# A nanobody against the phosphomevalonate dehydratase small subunit

The target is the small subunit of an archaeal phosphomevalonate dehydratase.

Target sequence: MKHIQLKGRTISKGQVEGEAIVSHKPISFLGGVNDDGIIIDKENELYGKSIKDKIFVFPTGKGSTVGSYVIYALAKKGILKGIINSQCEVIVATGAILGKIPLVDNIDISKINNGDRVIINGDNGTIKLFKEE

Starting nanobody, numbered sequentially along the chain: QVQLVESGGGLVQAGGSLRLSCAASGSISSLNIMGWYRQAPGKERELVAAIDTNGNTLYADSVKGRFTISRDNAKNTVYLQMNSLKPEDTAVYYCNFIDERYIGGRLYVDEYWGKGTPVTVSS

Computed backbone of the complex, before any changes:
């Protein structure tokens, strides 16, 4: 198994490992993700898919700043484990910090595919990305 | 450095109304989120409602249509109008304040809680 290391910026500290689930579109947690971690935005390519037990990869957040509370609730339920962004904005950053969800941004998310095993090191701002040979 | 002062709790009969208030004071940023949580005996604390400085709101499903959250940005005060109260609404209600500050381009987030105000809804 080979790996790639990506260097980004730590938004929320901590280390976590998981399978990537990747959206190429911005995510609104208010109205776009339900209480069980299912994508309910019909315009998103992940519609109907679950983020539970996965590392959620997406370019940036959007929508209402109260969406930080949705992220916090998902974190408390153990559904949302880690986040990788291209560019993190205040909604997602606040929710991740409150929920103690490791988050690294300034990552070229085009290098991450659905199903890739990833390790977020939010203590040094790195992503270890494992590719099947 | 944020203090929260809650008021408006008490005993009320089922079907009645109460209005909770929470005033935030101290070193407050212009970017913040205020909300209400509640905790019934033997249960986990749960979100009731939240509101940001732009007036966007979030409600728990169990209170939609009965509770209304609002805020006065000039007073940094959040309100919860609770109508059509049920015995299941009996809990200690806690004010929550999330302060968001940028210092040197880095985001810092601080969370504050009120001491709680008891609400009892008798049948």
């Amino acid at each position: 198994m080979k790996h790639i290391q990506l260097k980004g910026r730590t938004i929320s500290k901590g280390q976590v490992e998981g399978e990537a689930i990747v959206s190429h579109k911005p995510i609104s947690f208010l109205g776009g993700v339900n209480d069980d971690g299912i994508i309910i935005d019909k315009e998103n390519e992940l519609y109907g898919k679950s983020i539970k037990d996965k590392i959620f990869v997406f370019p940036t957040g959007k929508g209402s700043t109260v969406g930080s509370y949705v992220i916090y609730a998902l974190a408390k339920k153990g559904i949302l484990k880690g986040i990788i962004n291209s560019q993190c904005e205040v909604i997602v950053a606040t929710g991740a910090i409150l929920g103690k969800i490791p988050l690294v941004d300034n990552i070229d998310i085009s290098k991450i595919n659905n199903g890739d095993r990833v390790i977020i090191n939010g203590d040094n701002g790195t992503i270890k990305l494992f590719k099947e040979e | 450095q944020v203090q929260l002062v809650e008021s408006g709790g008490g005993l009320v009969q089922a079907g009645g109304s109460l209005r909770l208030s929470c005033a935030a004071s101290g070193s407050i940023s212009s970017l913040n989120i205020m909300g209400w949580y509640r905790q019934a005996p033997g249960k986990e604390r749960e979100l009731v409602a939240a509101i940001d400085t732009n007036g966007n709101t979030l409600y728990a499903d169990s209170v939609k249509g009965r509770f209304t959250i609002s805020r006065d940005n000039a007073k940094n005060t959040v309100y919860l109008q609770m109508n059509s109260l049920k015995p299941e609404d009996t809990a200690v209600y806690y004010c929550n304040f999330i302060d968001e500050r940028y210092i040197g381009g880095r985001l810092y987030v601080d969370e504050y809680w009120g001491k709680g105000t008891p609400v009892t809804v008798s049948s």

All structures and outcomes here come from computation rather than measurement, and real binding may differ.

## The three binding loops

Is the pair L58M and L107Y favourable for binding the target? Yes, it is predicted to be. In the binder's CDR2, Met58 meets the same target residues as the leucine: Leu30, Val66 and Val70. In CDR3, Tyr107 keeps the leucine's contacts with target Val90 and Ala93 and extends to Ile11 and Glu89. Binder Tyr102 and the Gly105 backbone also gain hydrogen bonds to target Arg9. The ring's wider reach may explain the gain, though the changes come together. This mutant becomes the working design.

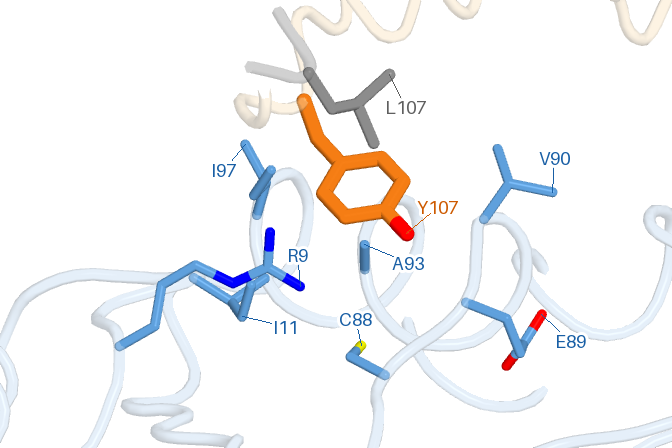
L107Y near target Arg9, Ile11, Glu89, Val90 and Ala93, with the old side chain gray, the new one orange and target residues blue. Only one of the repeated predictions is pictured each time, with dashes for its possible hydrogen bonds; the text counts only contacts that most of the models share.

Are I33L and I51N neutral as far as binding goes? No, the model finds them beneficial. In CDR1, Leu33 adds target Val66 to the isoleucine's contacts with Thr65 and Tyr69, and the binder's Gly35 backbone gains a hydrogen bond to Tyr69. CDR2 position 51 only grazes Val66 with either side chain. Leucine may fit this helix better, but neither change is tested alone. Both join the working design.

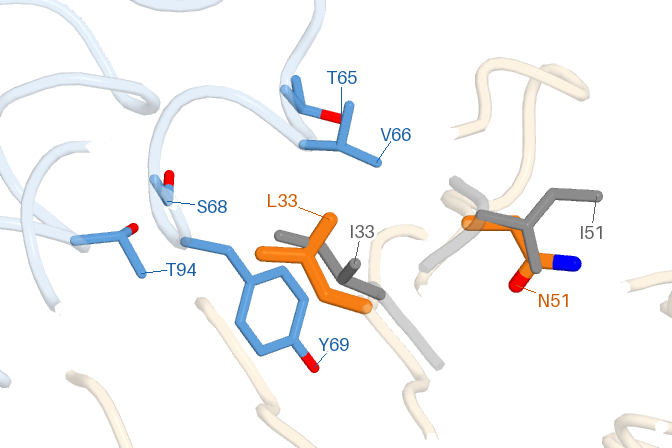
I33L and I51N near target Thr65, Val66 and Tyr69.

## CDR2 and the target around Val66

Does N56D weaken the binder's hold? Yes, the predicted hold is much weaker. Binder Asn56 lies against target Ser64 and Val66, whereas Asp56 forms a salt bridge with target Lys100 in a different pose. A negative charge may be unwelcome at the original site, and the new bridge evidently does not compensate. The working design stays as it is.

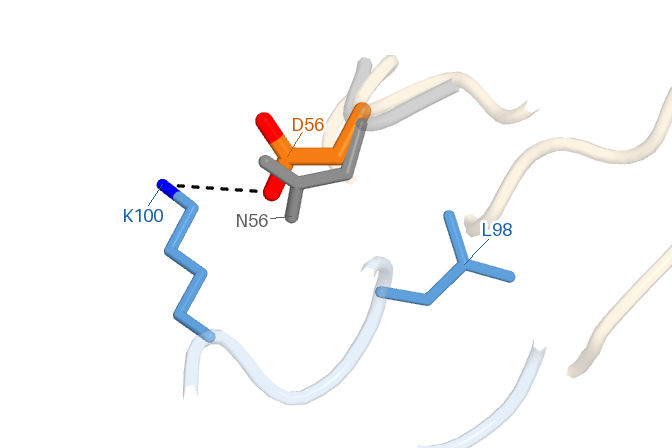
N56D with target Leu98 and Lys100, the old binder overlaid on the new pose.

Would you call T57P with M58L favourable? In the prediction it is neither favourable nor harmful, and it is not adopted. Binder position 57 only brushes target Leu30 and Val66, as threonine or proline. Leu58 keeps Val66 and trades Val70 for Tyr69, while the binder's Gly35 hydrogen bond disappears. Either flexible hydrophobic side chain seems adequate at 58.

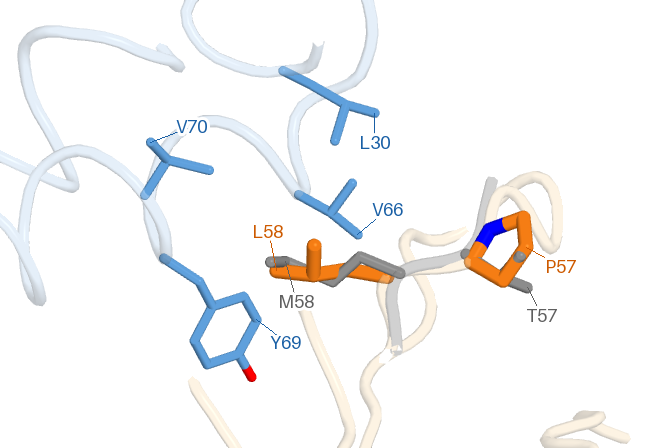
T57P and M58L near target Leu30, Val66, Tyr69 and Val70.

Is combining D52N and G105L neutral? No, it is computed to be severely detrimental, and the mutant is dropped. In the working design, binder Asp52 hydrogen-bonds to target Thr65 and rests on Val66, and the Gly105 backbone bonds to target Arg9. The model cannot place the mutant with any confidence, so there are no reliable new contacts to tell us which change is responsible.

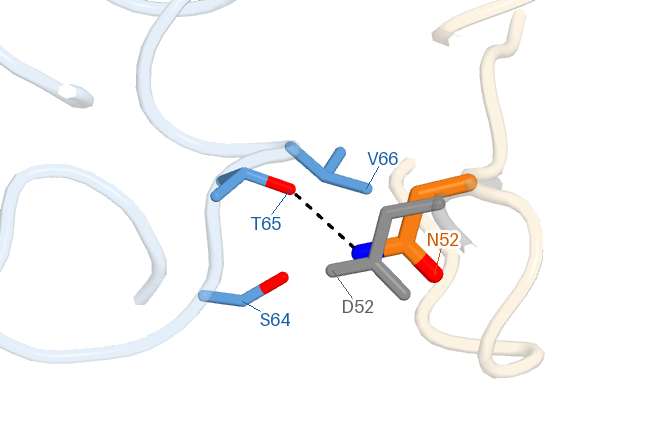
D52N near target Ser64, Thr65 and Val66.

## The helices carrying Thr94 and Tyr69

Do Y107F and V109R loosen the grip? Yes, the modelled grip is far weaker, so neither is kept. Binder Phe107 retains the tyrosine's partners and adds target Cys88. Val109, however, sits against target Thr94, Ile97 and Leu98, and Arg109 keeps only Thr94. Some packing appears elsewhere, but binder Gly35, Asp52 and Tyr102 lose hydrogen bonds. A long, charged side chain on a hydrophobic patch is the likelier cause, though it is not isolated.

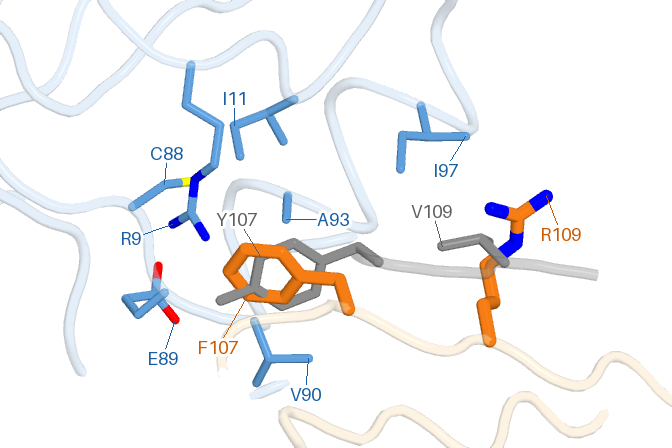
Y107F and V109R near target Ile11, Cys88, Val90, Ala93 and Ile97.

Is it favourable to make A50L and M58W together? No, the prediction is strongly unfavourable. In CDR2, Leu50 adds target Val66 to the alanine's contact with Tyr69, while Trp58 keeps Val66 but gives up Val70. Binder Leu33, Gly35 and Tyr37 all lose their contacts with Tyr69. The added bulk probably crowds the space that receives this target ring, and the mutant is set aside.

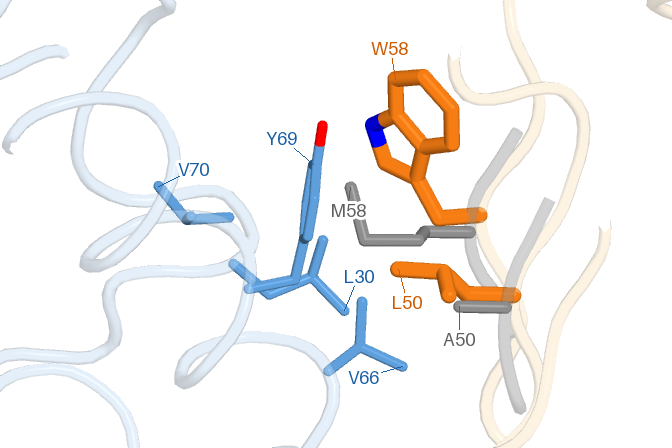
A50L and M58W near target Leu30, Val66, Tyr69 and Val70.

Are L33Q and D52S neutral? No, they are expected to be detrimental and are left behind. Binder Gln33 still touches target Tyr69 and bonds to the Thr65 backbone. Ser52 preserves the aspartate's bond to Thr65, and binder Asn54 and Asn56 bond to that threonine too. Yet both changed positions lose Val66, and the Gly35 bond goes. Extra hydrogen bonds apparently do not replace the lost packing.

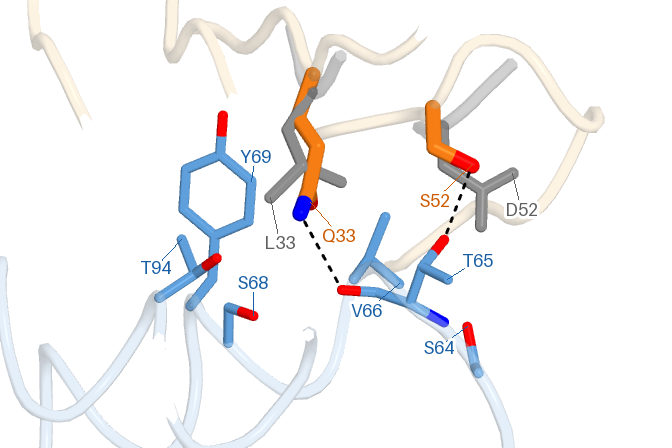
L33Q and D52S near target Ser64, Thr65, Val66 and Tyr69.

## Along CDR3

Does Y107V reduce the hold on the target? Yes, the predicted hold is reduced, so tyrosine stays. Binder Val107 keeps target Val90 and Ala93 and picks up Ile97, but no longer reaches Ile11 or Glu89. Binder Glu100 also loses Val90, and Tyr102 its bond to Arg9. This lone change suggests that a large ring helps span the gap from the target's helix to its neighbouring strand.

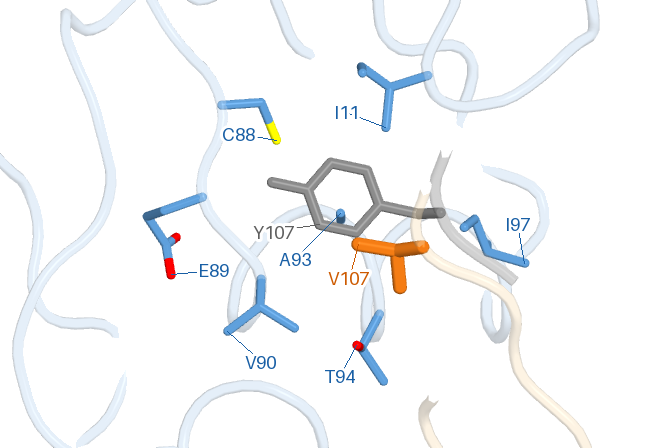
Y107V near target Ile11, Glu89, Val90, Ala93 and Ile97.

Could E111F be a favourable change? No, it is modelled as highly unfavourable, and glutamate stays. Binder Phe111 packs against target Tyr72 and Leu98 just as Glu111 does, but cannot hydrogen-bond to Tyr72. That bond is the only contact lost, which suggests that this position needs a polar partner for the tyrosine.

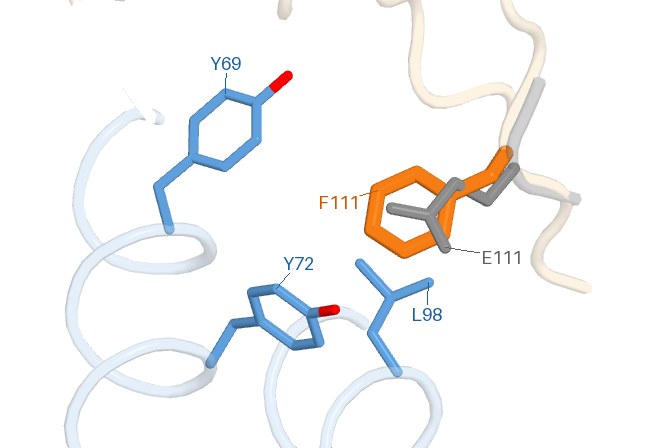
E111F near target Tyr69, Tyr72 and Leu98.

Is E100V neutral for binding? No, it is predicted to be beneficial. Binder Glu100 hydrogen-bonds to target Thr94 and touches Val90, whereas Val100 simply packs against Thr94, with binder Leu31 now meeting Val90. The Gly35 bond and Tyr107's contact with target Glu89 are lost. Burying a carboxylate on this largely nonpolar surface may cost more than its hydrogen bond repays. The mutant becomes the working design.

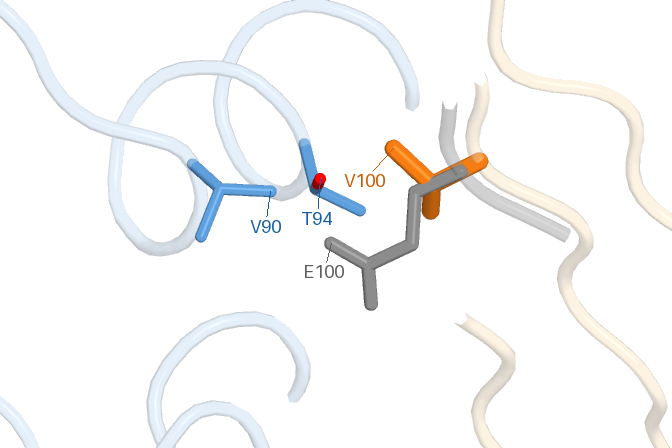
E100V near target Val90 and Thr94.

Do L31Q and Y107W weaken the hold? No, the computed hold is about the same, and the working design stands. In CDR1, Gln31 has only a glancing contact with target Val90, where leucine packs. Trp107 keeps target Ile11, Val90 and Ala93 and regains Glu89. Another large aromatic seems acceptable at 107, although the two changes could be offsetting each other.

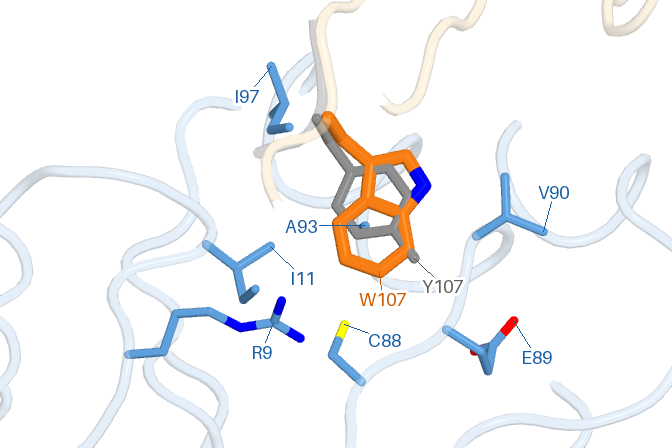
Y107W near target Ile11, Glu89, Val90 and Ala93.

Is the pair I98K and Y102L favourable? No, it is expected to be very unfavourable and is not kept. Binder Lys98 touches target Tyr69 and Leu98 as the isoleucine does, but brings a charge between them. Leu102 loses the tyrosine's bond to target Arg9 and finds no stable partner. Binder Asn96 loses its bond to Tyr69, and Glu111 loses Tyr72 altogether. The lysine may disturb these neighbours, though either change could contribute.

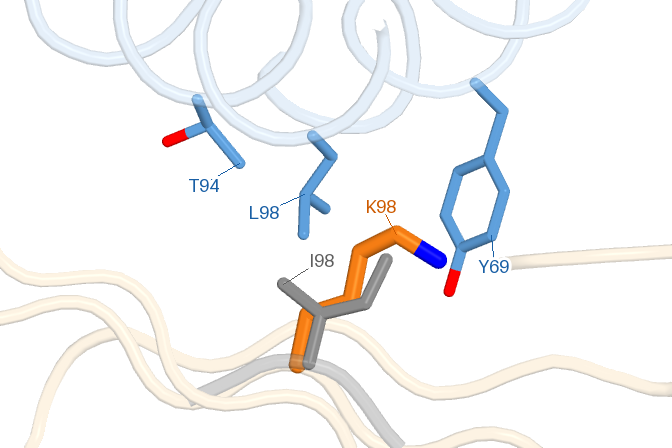
I98K near target Tyr69, Thr94 and Leu98.

## Around Arg9, Ser64 and Thr65

Are N56A and G105Y neutral? Yes, they are roughly neutral in the model, and are not carried forward. Binder Ala56 only skims target Ser64 and Val66, where asparagine rests on Ser64. Tyr105 keeps the bond to target Arg9, which uses the binder's backbone. The earlier trouble with Asp56 therefore looks more like a matter of charge than a need for asparagine. Tolerance of Tyr105 also casts some suspicion on D52N in the mutant that could not be placed.

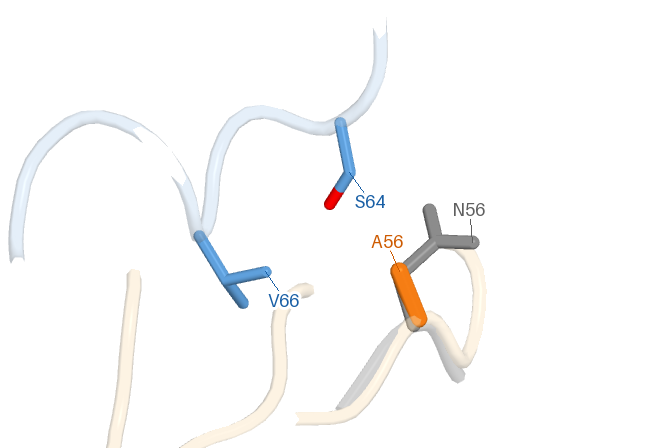
N56A near target Ser64 and Val66.

Do L33T and A50E reduce the binder's grip? Yes, the predicted grip falls sharply, and both are discarded. Binder Thr33 keeps none of the leucine's contacts with target Thr65, Val66 and Tyr69, and Glu50 scarcely meets the Tyr69 on which alanine packs. Binder Asp52 and Glu111 lose their bonds to target Ser64 and Tyr72. A like-charge approach between binder Asp61 and target Asp35 disappears, but this seems small compensation for stripping nonpolar contact from Tyr69.

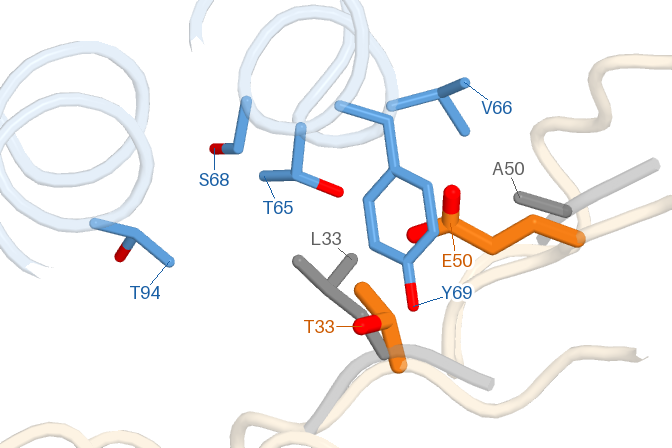
L33T and A50E near target Thr65, Val66 and Tyr69.

## The whole interface

The best design carries I33L, I51N, L58M, E100V and L107Y. It is predicted to bind far better than the starting nanobody, with a confidently modelled interface.

Its sequence: QVQLVESGGGLVQAGGSLRLSCAASGSISSLNLMGWYRQAPGKERELVAANDTNGNTMYADSVKGRFTISRDNAKNTVYLQMNSLKPEDTAVYYCNFIDVRYIGGRYYVDEYWGKGTPVTVSS

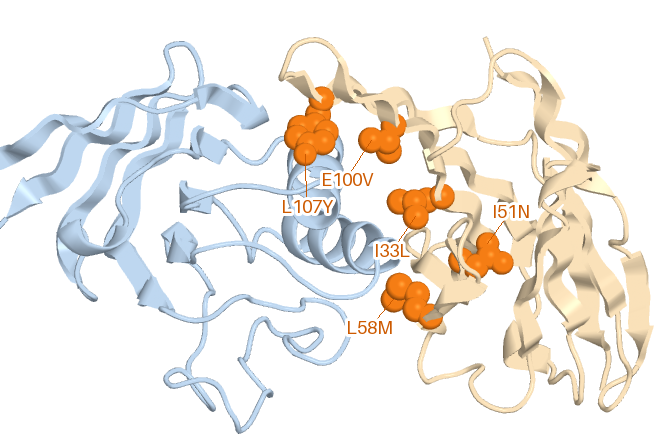
The final complex, with the target pale blue, the binder pale orange and side chains that differ from the start as orange spheres.

The predictions favour a snug, mostly nonpolar seat for target Tyr69, formed by binder Leu33, Tyr37, Leu47, a small Ala50 and Ile98, with a hydrogen bond from Asn96. Next to it, methionine or leucine at binder position 58 covers target Val66.

On the target's helix from Val90 to Leu98, they favour compact hydrophobic side chains at binder positions 100 and 109, and a large aromatic at 107 that reaches target Ile11. The polar contacts to preserve are binder Glu111 with target Tyr72 and, less certainly, Asp52 with Ser64 and Thr65, and Tyr102 and the backbone at 105 with Arg9.

They argue against a negative charge at binder position 56 or 100, valine at 107 and phenylalanine at 111. From paired changes, they also caution against charge at 50, 98 or 109, polar residues at 33, and added bulk at 50 and 58 together.